# A minibinder against CbiX: reading the interface

## The starting design

The starting design is an 81-residue minibinder that lays one of its strands alongside a strand of its target, with helices and loops touching on either side. The target is the cobalamin biosynthesis protein CbiX, possibly a single domain of it, from an unclassified member of the Actinomycetota. All structures and binding outcomes here are computed predictions, and none comes from an assay.

Target sequence: MSSVLIVLGHGSRNPAATAQFMELVEHLRSARHEPVLPAFMELAEPGLDAAVEEAVATGATEIVVQPCFLFDGMHIRRDIPEMLSRFAAQHPAVAFRFGRPFGADPRLAGILMERAEEAACLA

Starting binder: GEYYEKAEFEASKLLREKFDYYADRGLEMADYIEDYKDELFEVLNKEFGISSDEYEIVAVVAIYEGPDGVYELVSYRRKEQ

Modelled complex:
Amino acid sequence: MSSVLIVLGHGSRNPAATAQFMELVEHLRSARHEPVLPAFMELAEPGLDAAVEEAVATGATEIVVQPCFLFDGMHIRRDIPEMLSRFAAQHPAVAFRFGRPFGADPRLAGILMERAEEAACLA
Amino acid sequence: GEYYEKAEFEASKLLREKFDYYADRGLEMADYIEDYKDELFEVLNKEFGISSDEYEIVAVVAIYEGPDGVYELVSYRRKEQ
């Protein structure tokens, strides 16, 4: 079994935002042995289709697409599932799994509080 | 090109376990579909009126909603004669 994690962001024309996303990908790569690939819905490369083809080319038998999105939206509820459905039909030997967004995770609330304290200079 | 109709349903314990069995062992997902075709179509027929006499399943994707919540997104098309 060869599992690949694709971390999927929305994408941005701003290179600084793309660089921040790649820093997150590097943290994930440092935390696990299995490959981690970036992908973007738009405005940056690679797109999800290119990332899936890259994973398949490396011999993946499982592809987990994990959205780096805060909440459910049309991408989560419709666009990404439709894309994954097409990819799964094109690669019938591969298991596709779609993770859930961050949602209202208490750990996320903790990060928000820390950043708000920094901005208010409440140190 | 190819358009597939889609149906999404909450996976039973059986279907979740068998999807995981094939995925975790690197088995072909086309074989999961064939081996559990009757169970998949039981849900598709009951909830959506989709008959194995007329339709074939093309692909399945696992969608996670929470620690214990898994949906299967099934792509299907009318059988060729």
């Amino acid at each position: 079994m060869s599992s690949v994690l694709i971390v999927l962001g929305h994408g941005s024309r701003n290179p600084a935002a793309t660089a921040q996303f790649m820093e997150l990908v590097e943290h994930l790569r440092s935390a696990r042995h299995e490959p981690v690939l970036p992908a973007f819905m738009e405005l940056a490369e690679p797109g999800l289709d290119a990332a899936v083809e890259e994973a398949v080319a490396t011999g993946a038998t499982e592809i987990v697409v994990q959205p780096c999105f805060l909440f459910d939206g049309m991408h989560i509820r419709r666009d990404i599932p439709e894309m994954l459905s097409r990819f799964a039909a094109q690669h019938p030997a591969v298991a596709f799994r779609f993770g859930r967004p961050f949602g209202a995770d208490p750990r996320l609330a903790g990060i928000l509080m820390e950043r708000a304290e920094e901005a208010a200079c409440l140190a | 090109g190819e358009y597939y109709e889609k149906a999404e349903f909450e996976a039973s314990k059986l279907l979740r376990e068998k999807f995981d069995y094939y995925a975790d062992r690197g088995l072909e997902m086309a074989d999961y579909i064939e081996d559990y075709k009757d169970e998949l179509f039981e849900v598709l027929n009951k909830e959506f009126g989709i008959s194995s006499d007329e339709y074939e399943i093309v692909a399945v994707v696992a969608i996670y909603e929470g620690p214990d919540g898994v949906y299967e997104l099934v792509s299907y098309r009318r059988k060729e004669q």

On the binder's second strand, A62 and Y64 form backbone hydrogen bonds with the target's F96 and F98. The first helix presents D20 and D24 to the target's R97, while the start of the second helix meets the target's loop at P92. Below, replaced residues always belong to the binder, and their contact partners to the target.

## The first helix and the loop beside it

The first variant combines A23->W, D24->E and S75->L. A23 grazes the target's M1, E62, A95 and R97, D24 forms a salt bridge with R97, and S75 hydrogen-bonds to S85. This variant is predicted to bind far less tightly than the starting design. It has no reliable pose; tryptophan could be too large for the space around position 23.

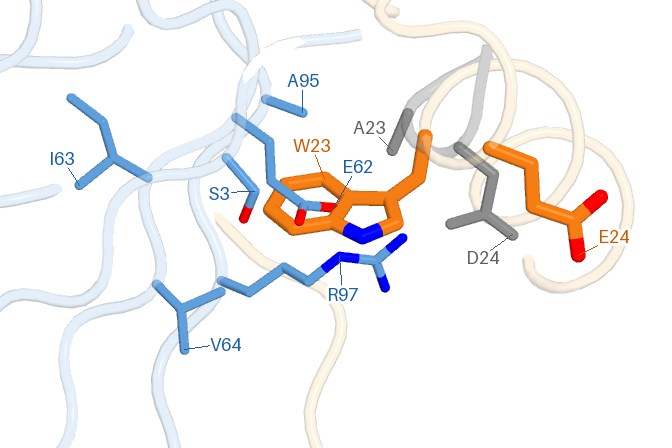
A23->W and D24->E overlaid on the earlier pose near the target's E62, A95 and R97, with old side chains gray, new ones orange and target residues blue. The close-ups each come from a single predicted structure, whose polar contacts are dashed; the text follows the consensus of the predictions, so the two can differ.

Next come F19->V, D20->Q and P67->Q. F19 rests on the target's A95 and R97, D20 pairs with R97, and P67 skims R100. The binder is now predicted to bind much less readily, and its placement is uncertain. Losing both an aromatic surface and a negative charge beside R97 is a plausible cause.

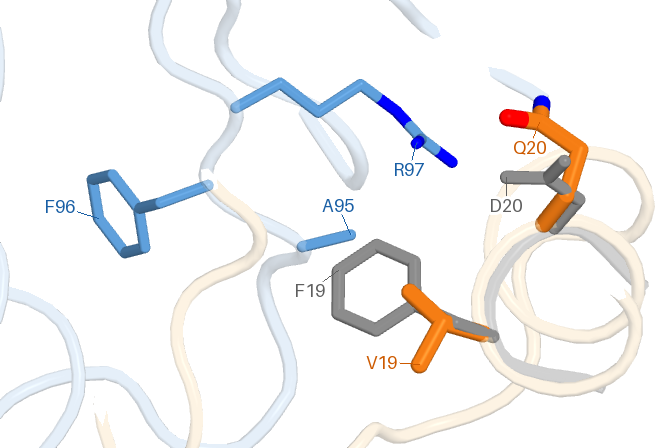
F19->V and D20->Q beside the target's A95, F96 and R97.

R25->I, E28->L and A30->L replace a residue that brushes the target's M1, one that leans on A93, and one whose backbone bonds to P92. Predicted binding is much weaker, with no dependable pose. Three new hydrophobic side chains may suit this partly exposed turn poorly.

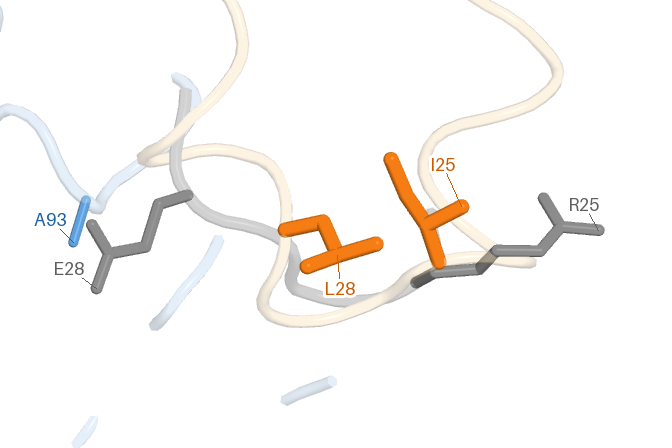
R25->I and E28->L overlaid on the earlier pose near the target's A93.

L27->R and G66->M alter residues that only graze the target's A93 and R100, respectively. The variant is predicted to bind less tightly than the best design so far, still the starting one. Both contacts stay marginal, so they do not explain the decline.

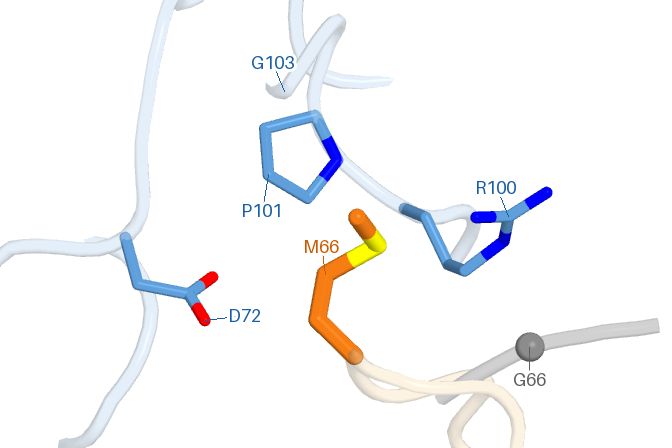
G66->M near the target's D72, R100 and P101, with the old binder overlaid on the new pose.

Now consider D24->S, L27->F and I63->E. D24 pairs with the target's R97, L27 lies at the fringe of A93, and I63 sits against P81 and F98. The modelled binder engages far less readily and finds no convincing pose. One likely cost is a charge placed on a nonpolar patch, and another is the removal of an acid from R97.

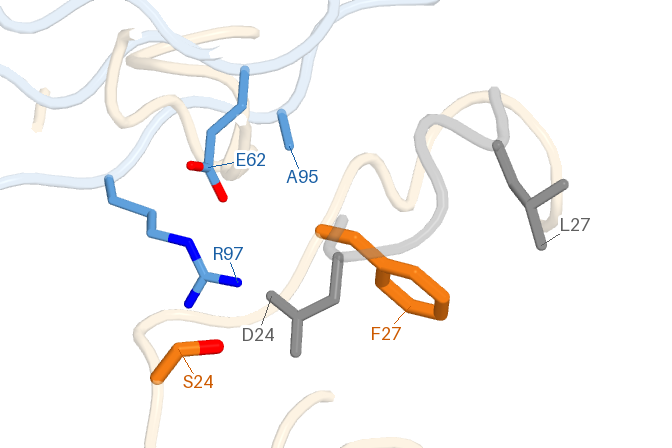
D24->S and L27->F overlaid on the earlier pose near the target's E62, A95 and R97.

## The paired strand

K6->E, V60->P and A62->V come together. K6 lies against the target's E82 and S85, V60 skims A88, and A62 bonds to the backbone of F96 and F98. Computed binding is much weaker, and the pose is unresolved. Proline lacks a backbone NH and may disrupt the strand, while the new glutamate could repel E82.

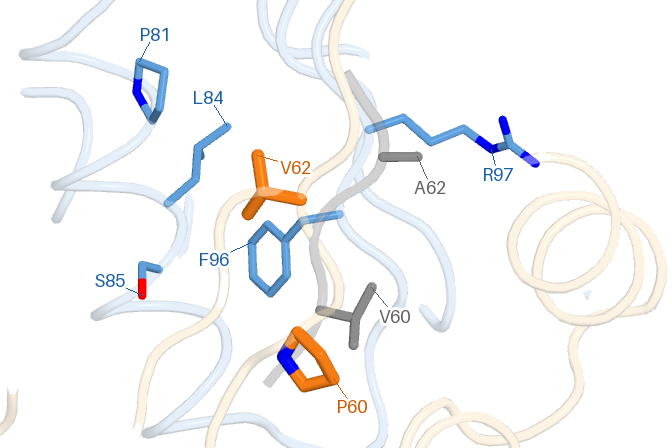
A62->V and V60->P near the target's L84, F96 and R97.

The next variant carries M29->Q, V61->D and E65->I. M29 bonds to the backbone of the target's P92 and covers V94 and A95, V61 nestles against L84 and F96, and E65 brushes R100. The variant is expected to bind far less tightly, and no trustworthy pose emerges. Burying aspartate between leucine and phenylalanine would be costly, though the other replacements may contribute.

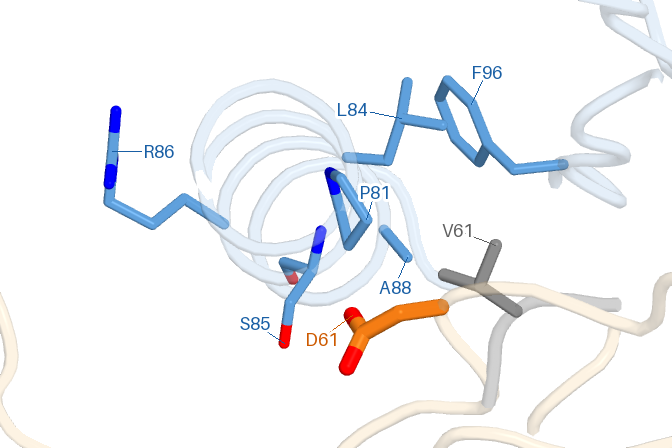
V61->D overlaid on the earlier pose near the target's L84, A88 and F96.

Then come E28->S, K46->E and Y64->I. E28 touches the target's A93, K46 has no lasting partner, and Y64 stacks against and hydrogen-bonds to R97, besides bonding to the F98 backbone. The binder is now expected to bind more readily, and all three replacements carry forward. I64 keeps the backbone bond and packs against F98 and G99. S28 stays on A93, which M29 now also reaches, while K6 loses its packing against E82 and I63 against P81. Closer seating at the loop may help, but no replacement is isolated.

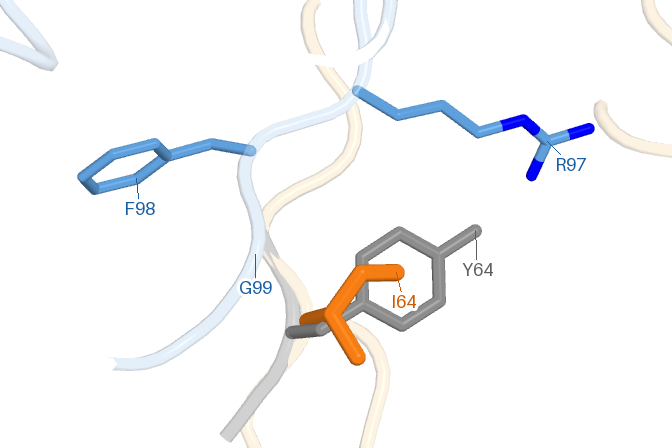
Y64->I beside the target's R97, F98 and G99.

## The second helix and the flanking contacts

A23->E and M29->N change the alanine near the target's E62 and the methionine spanning A93, V94 and A95. Predicted binding is much weaker than for the best design so far. E23 has no steady contact, and N29 holds only P92. The pose shifts: the binder's A7 and F9 reach the target's R86, while its Y4 leaves A89, K6 loses a salt bridge to E82, and F19 leaves R97. Asparagine probably cannot supply methionine's nonpolar reach, and E23 may be repelled by E62.

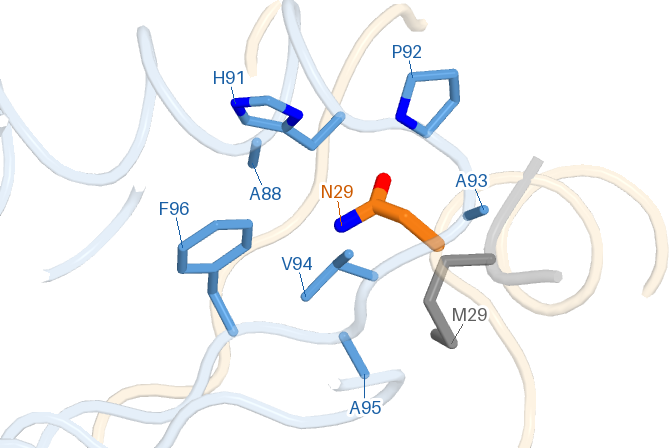
M29->N at the target's P92, A93, V94 and A95.

D20->L and S75->G replace partners of the target's R97 and S85. This variant is predicted to bind less tightly. L20 hardly reaches R97, G75 makes no steady contact, and the binder's F19, V58 and I64 also lose some packing. Giving up a salt bridge and a hydrogen bond for nothing in return likely accounts for the loss.

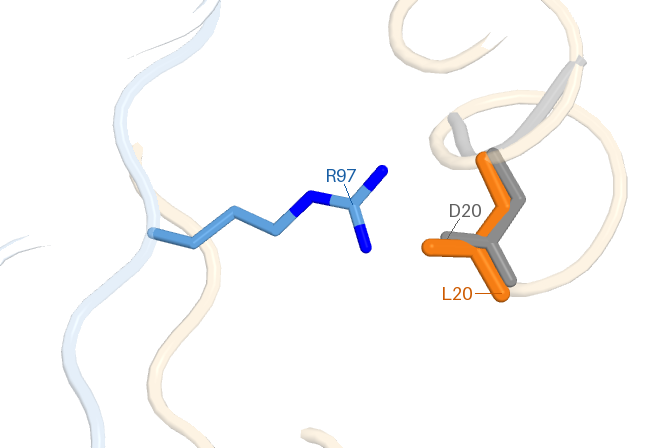
D20->L beside the target's R97.

R25->K, M29->L and L73->F follow. R25 grazes the target's M1, M29 spans A93 to A95, and L73 rests on P81. The binder is predicted to bind much less readily. F73 spreads over P81, E82 and S85, but L29 packs only against A95, the binder's S28 leaves A93, and its D24 and A62 lose contacts with R97. Branched leucine may fit the loop less well than flexible methionine.

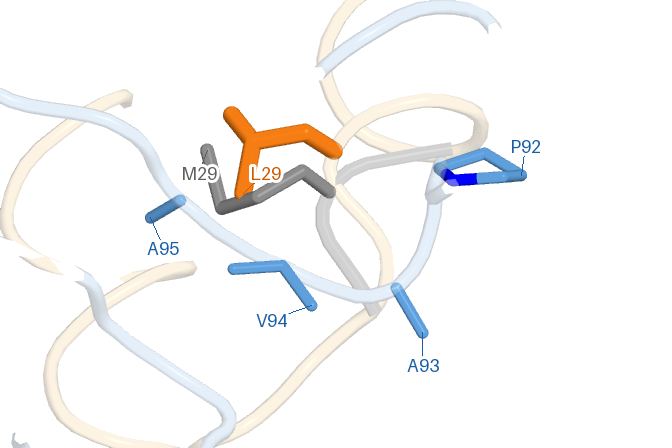
M29->L at the target's P92, A93, V94 and A95.

In L27->I, S28->I and V60->T, the first two residues adjoin the target's A93 and the third skims A88. Expected binding is much weaker, without a credible pose. These light contacts explain little, though two consecutive isoleucines might strain the binder's loop.

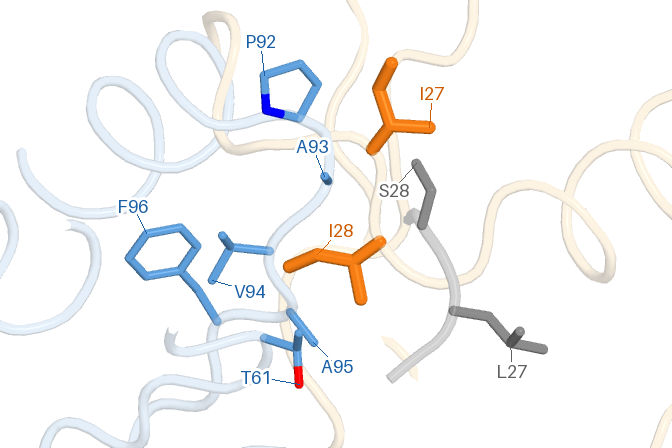
S28->I and L27->I overlaid on the earlier pose near the target's P92, A93 and V94.

A23->N, M29->L and I64->L change residues facing the target's E62 and A95, its loop around A93, and its F98 and G99, respectively. The variant is computed to bind far less tightly, and its pose is undetermined. Changes at 23 and 29 again accompany a large loss, suggesting that these sites are particular about shape.

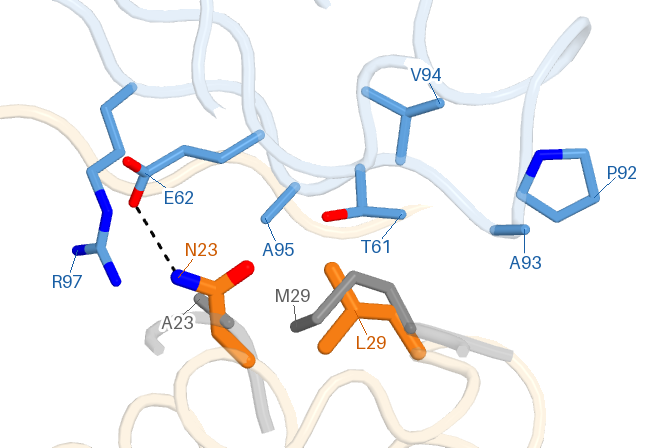
M29->L and A23->N near the target's E62, A93, A95 and R97.

## The third strand and its neighbours

A30->K and L73->R replace residues resting on the target's P92 and P81. The modelled binder now binds more readily, and both replacements are kept. K30 preserves the backbone bond and packing at P92. R73 still covers P81, and adds a hydrogen bond to its backbone, a salt bridge with E82 and a hydrogen bond to S85, which the binder's S75 gives up. Arginine's long stem and charged tip seem well matched to this helix surface, although K30 may share the credit.

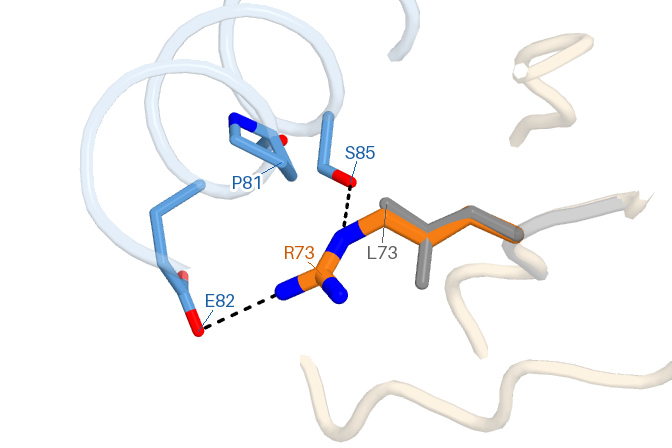
L73->R beside the target's P81, E82 and S85.

Next are E2->D and I64->Y. E2 has no steady partner, while I64 lies against the target's F98 and G99. Computed binding is about the same, so neither is adopted. Y64 keeps the F98 backbone bond but turns its side-chain contacts to R97, apparently an even trade.

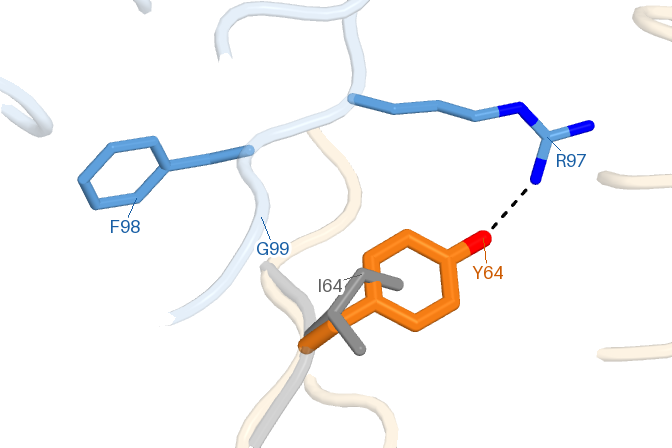
I64->Y beside the target's R97, F98 and G99.

K13->Y, A23->E and V61->L involve one residue with no lasting contact, one near the target's E62, and one against L84 and F96. This variant is expected to bind far less tightly, and it cannot be placed with confidence. Leucine could overfill the valine's site, and E23 again puts like charges close together.

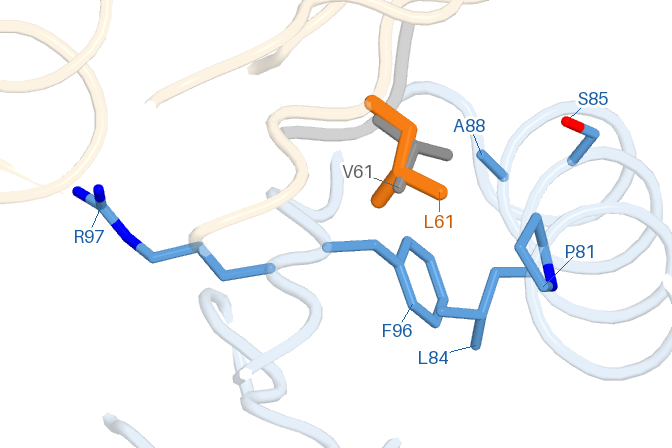
V61->L overlaid on the earlier pose near the target's L84, A88 and F96.

D24->E and R73->N alter the salt-bridge partners of the target's R97 and E82. The binder is predicted to bind much less readily. E24 only brushes M1, N73 retains just the S85 hydrogen bond, and the binder's M29 gains a backbone bond to P92 but loses packing on A93. The two lost bridges are the likely cause; keeping the charge at 24 does not preserve the pairing here.

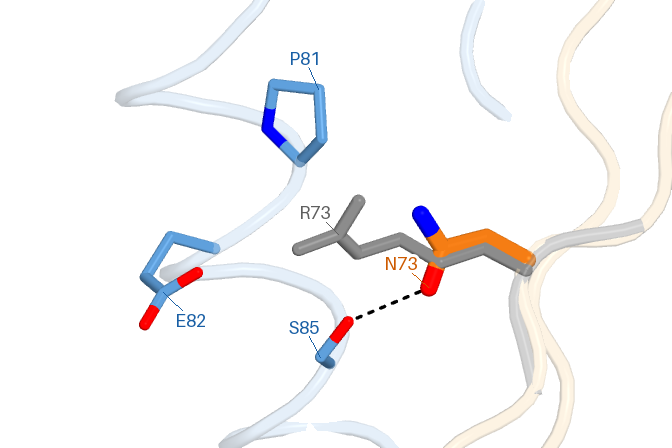
R73->N beside the target's P81, E82 and S85.

R16->K, I64->Y and G69->K change two residues without steady contacts, along with the isoleucine on the target's F98 and G99. Predicted binding is stronger, and all three carry forward. Y64 regains its hydrogen bond and packing with R97, while neither lysine holds a target contact. Since I64->Y brought no gain alongside E2->D, the lysines may help indirectly, but the contacts do not show how.

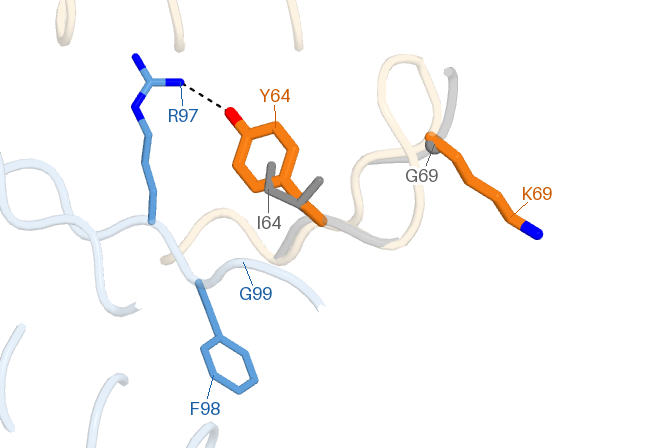
I64->Y and G69->K, with the target's R97, F98 and G99.

## What the target asks of a binder

The last variant is the best overall, with a confidently modelled interface and predicted binding far stronger than at the start. It carries R16->K, E28->S, A30->K, K46->E, G69->K and L73->R, with the original tyrosine back at 64.

Final binder: GEYYEKAEFEASKLLKEKFDYYADRGLSMKDYIEDYKDELFEVLNEEFGISSDEYEIVAVVAIYEGPDKVYERVSYRRKEQ

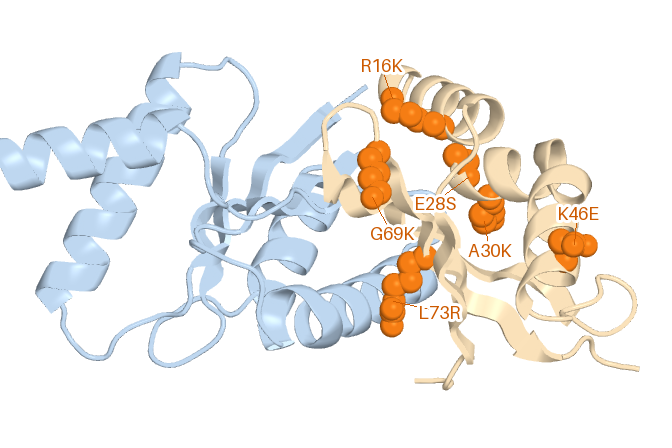
The final complex, with the target pale blue, the binder pale orange and side chains that differ from the start as orange spheres.

The predictions favor an intact strand pairing between binder positions 62 and 64 and the target's F96 and F98, with tyrosine or isoleucine at 64. Beside it, they favor the nonpolar V61 against the target's L84 and F96, and I63 against P81 and F98. Methionine at 29 covers the target's A93 to A95, flanked by a small serine at 28 and a backbone bond from position 30 to P92.

Complementary charges surround this core. The binder's D20 and D24 pair with the target's R97, which F19 also covers. Its R73 and K6 pair with the target's E82, and its E65 with R77.

The predictions disfavor variants that put acids at 61 or 63, enlarge V61 or A23, insert proline into the paired strand, replace M29, or break the salt bridges to R97 and E82. Because every variant changes several residues, these preferences are inferences from combinations.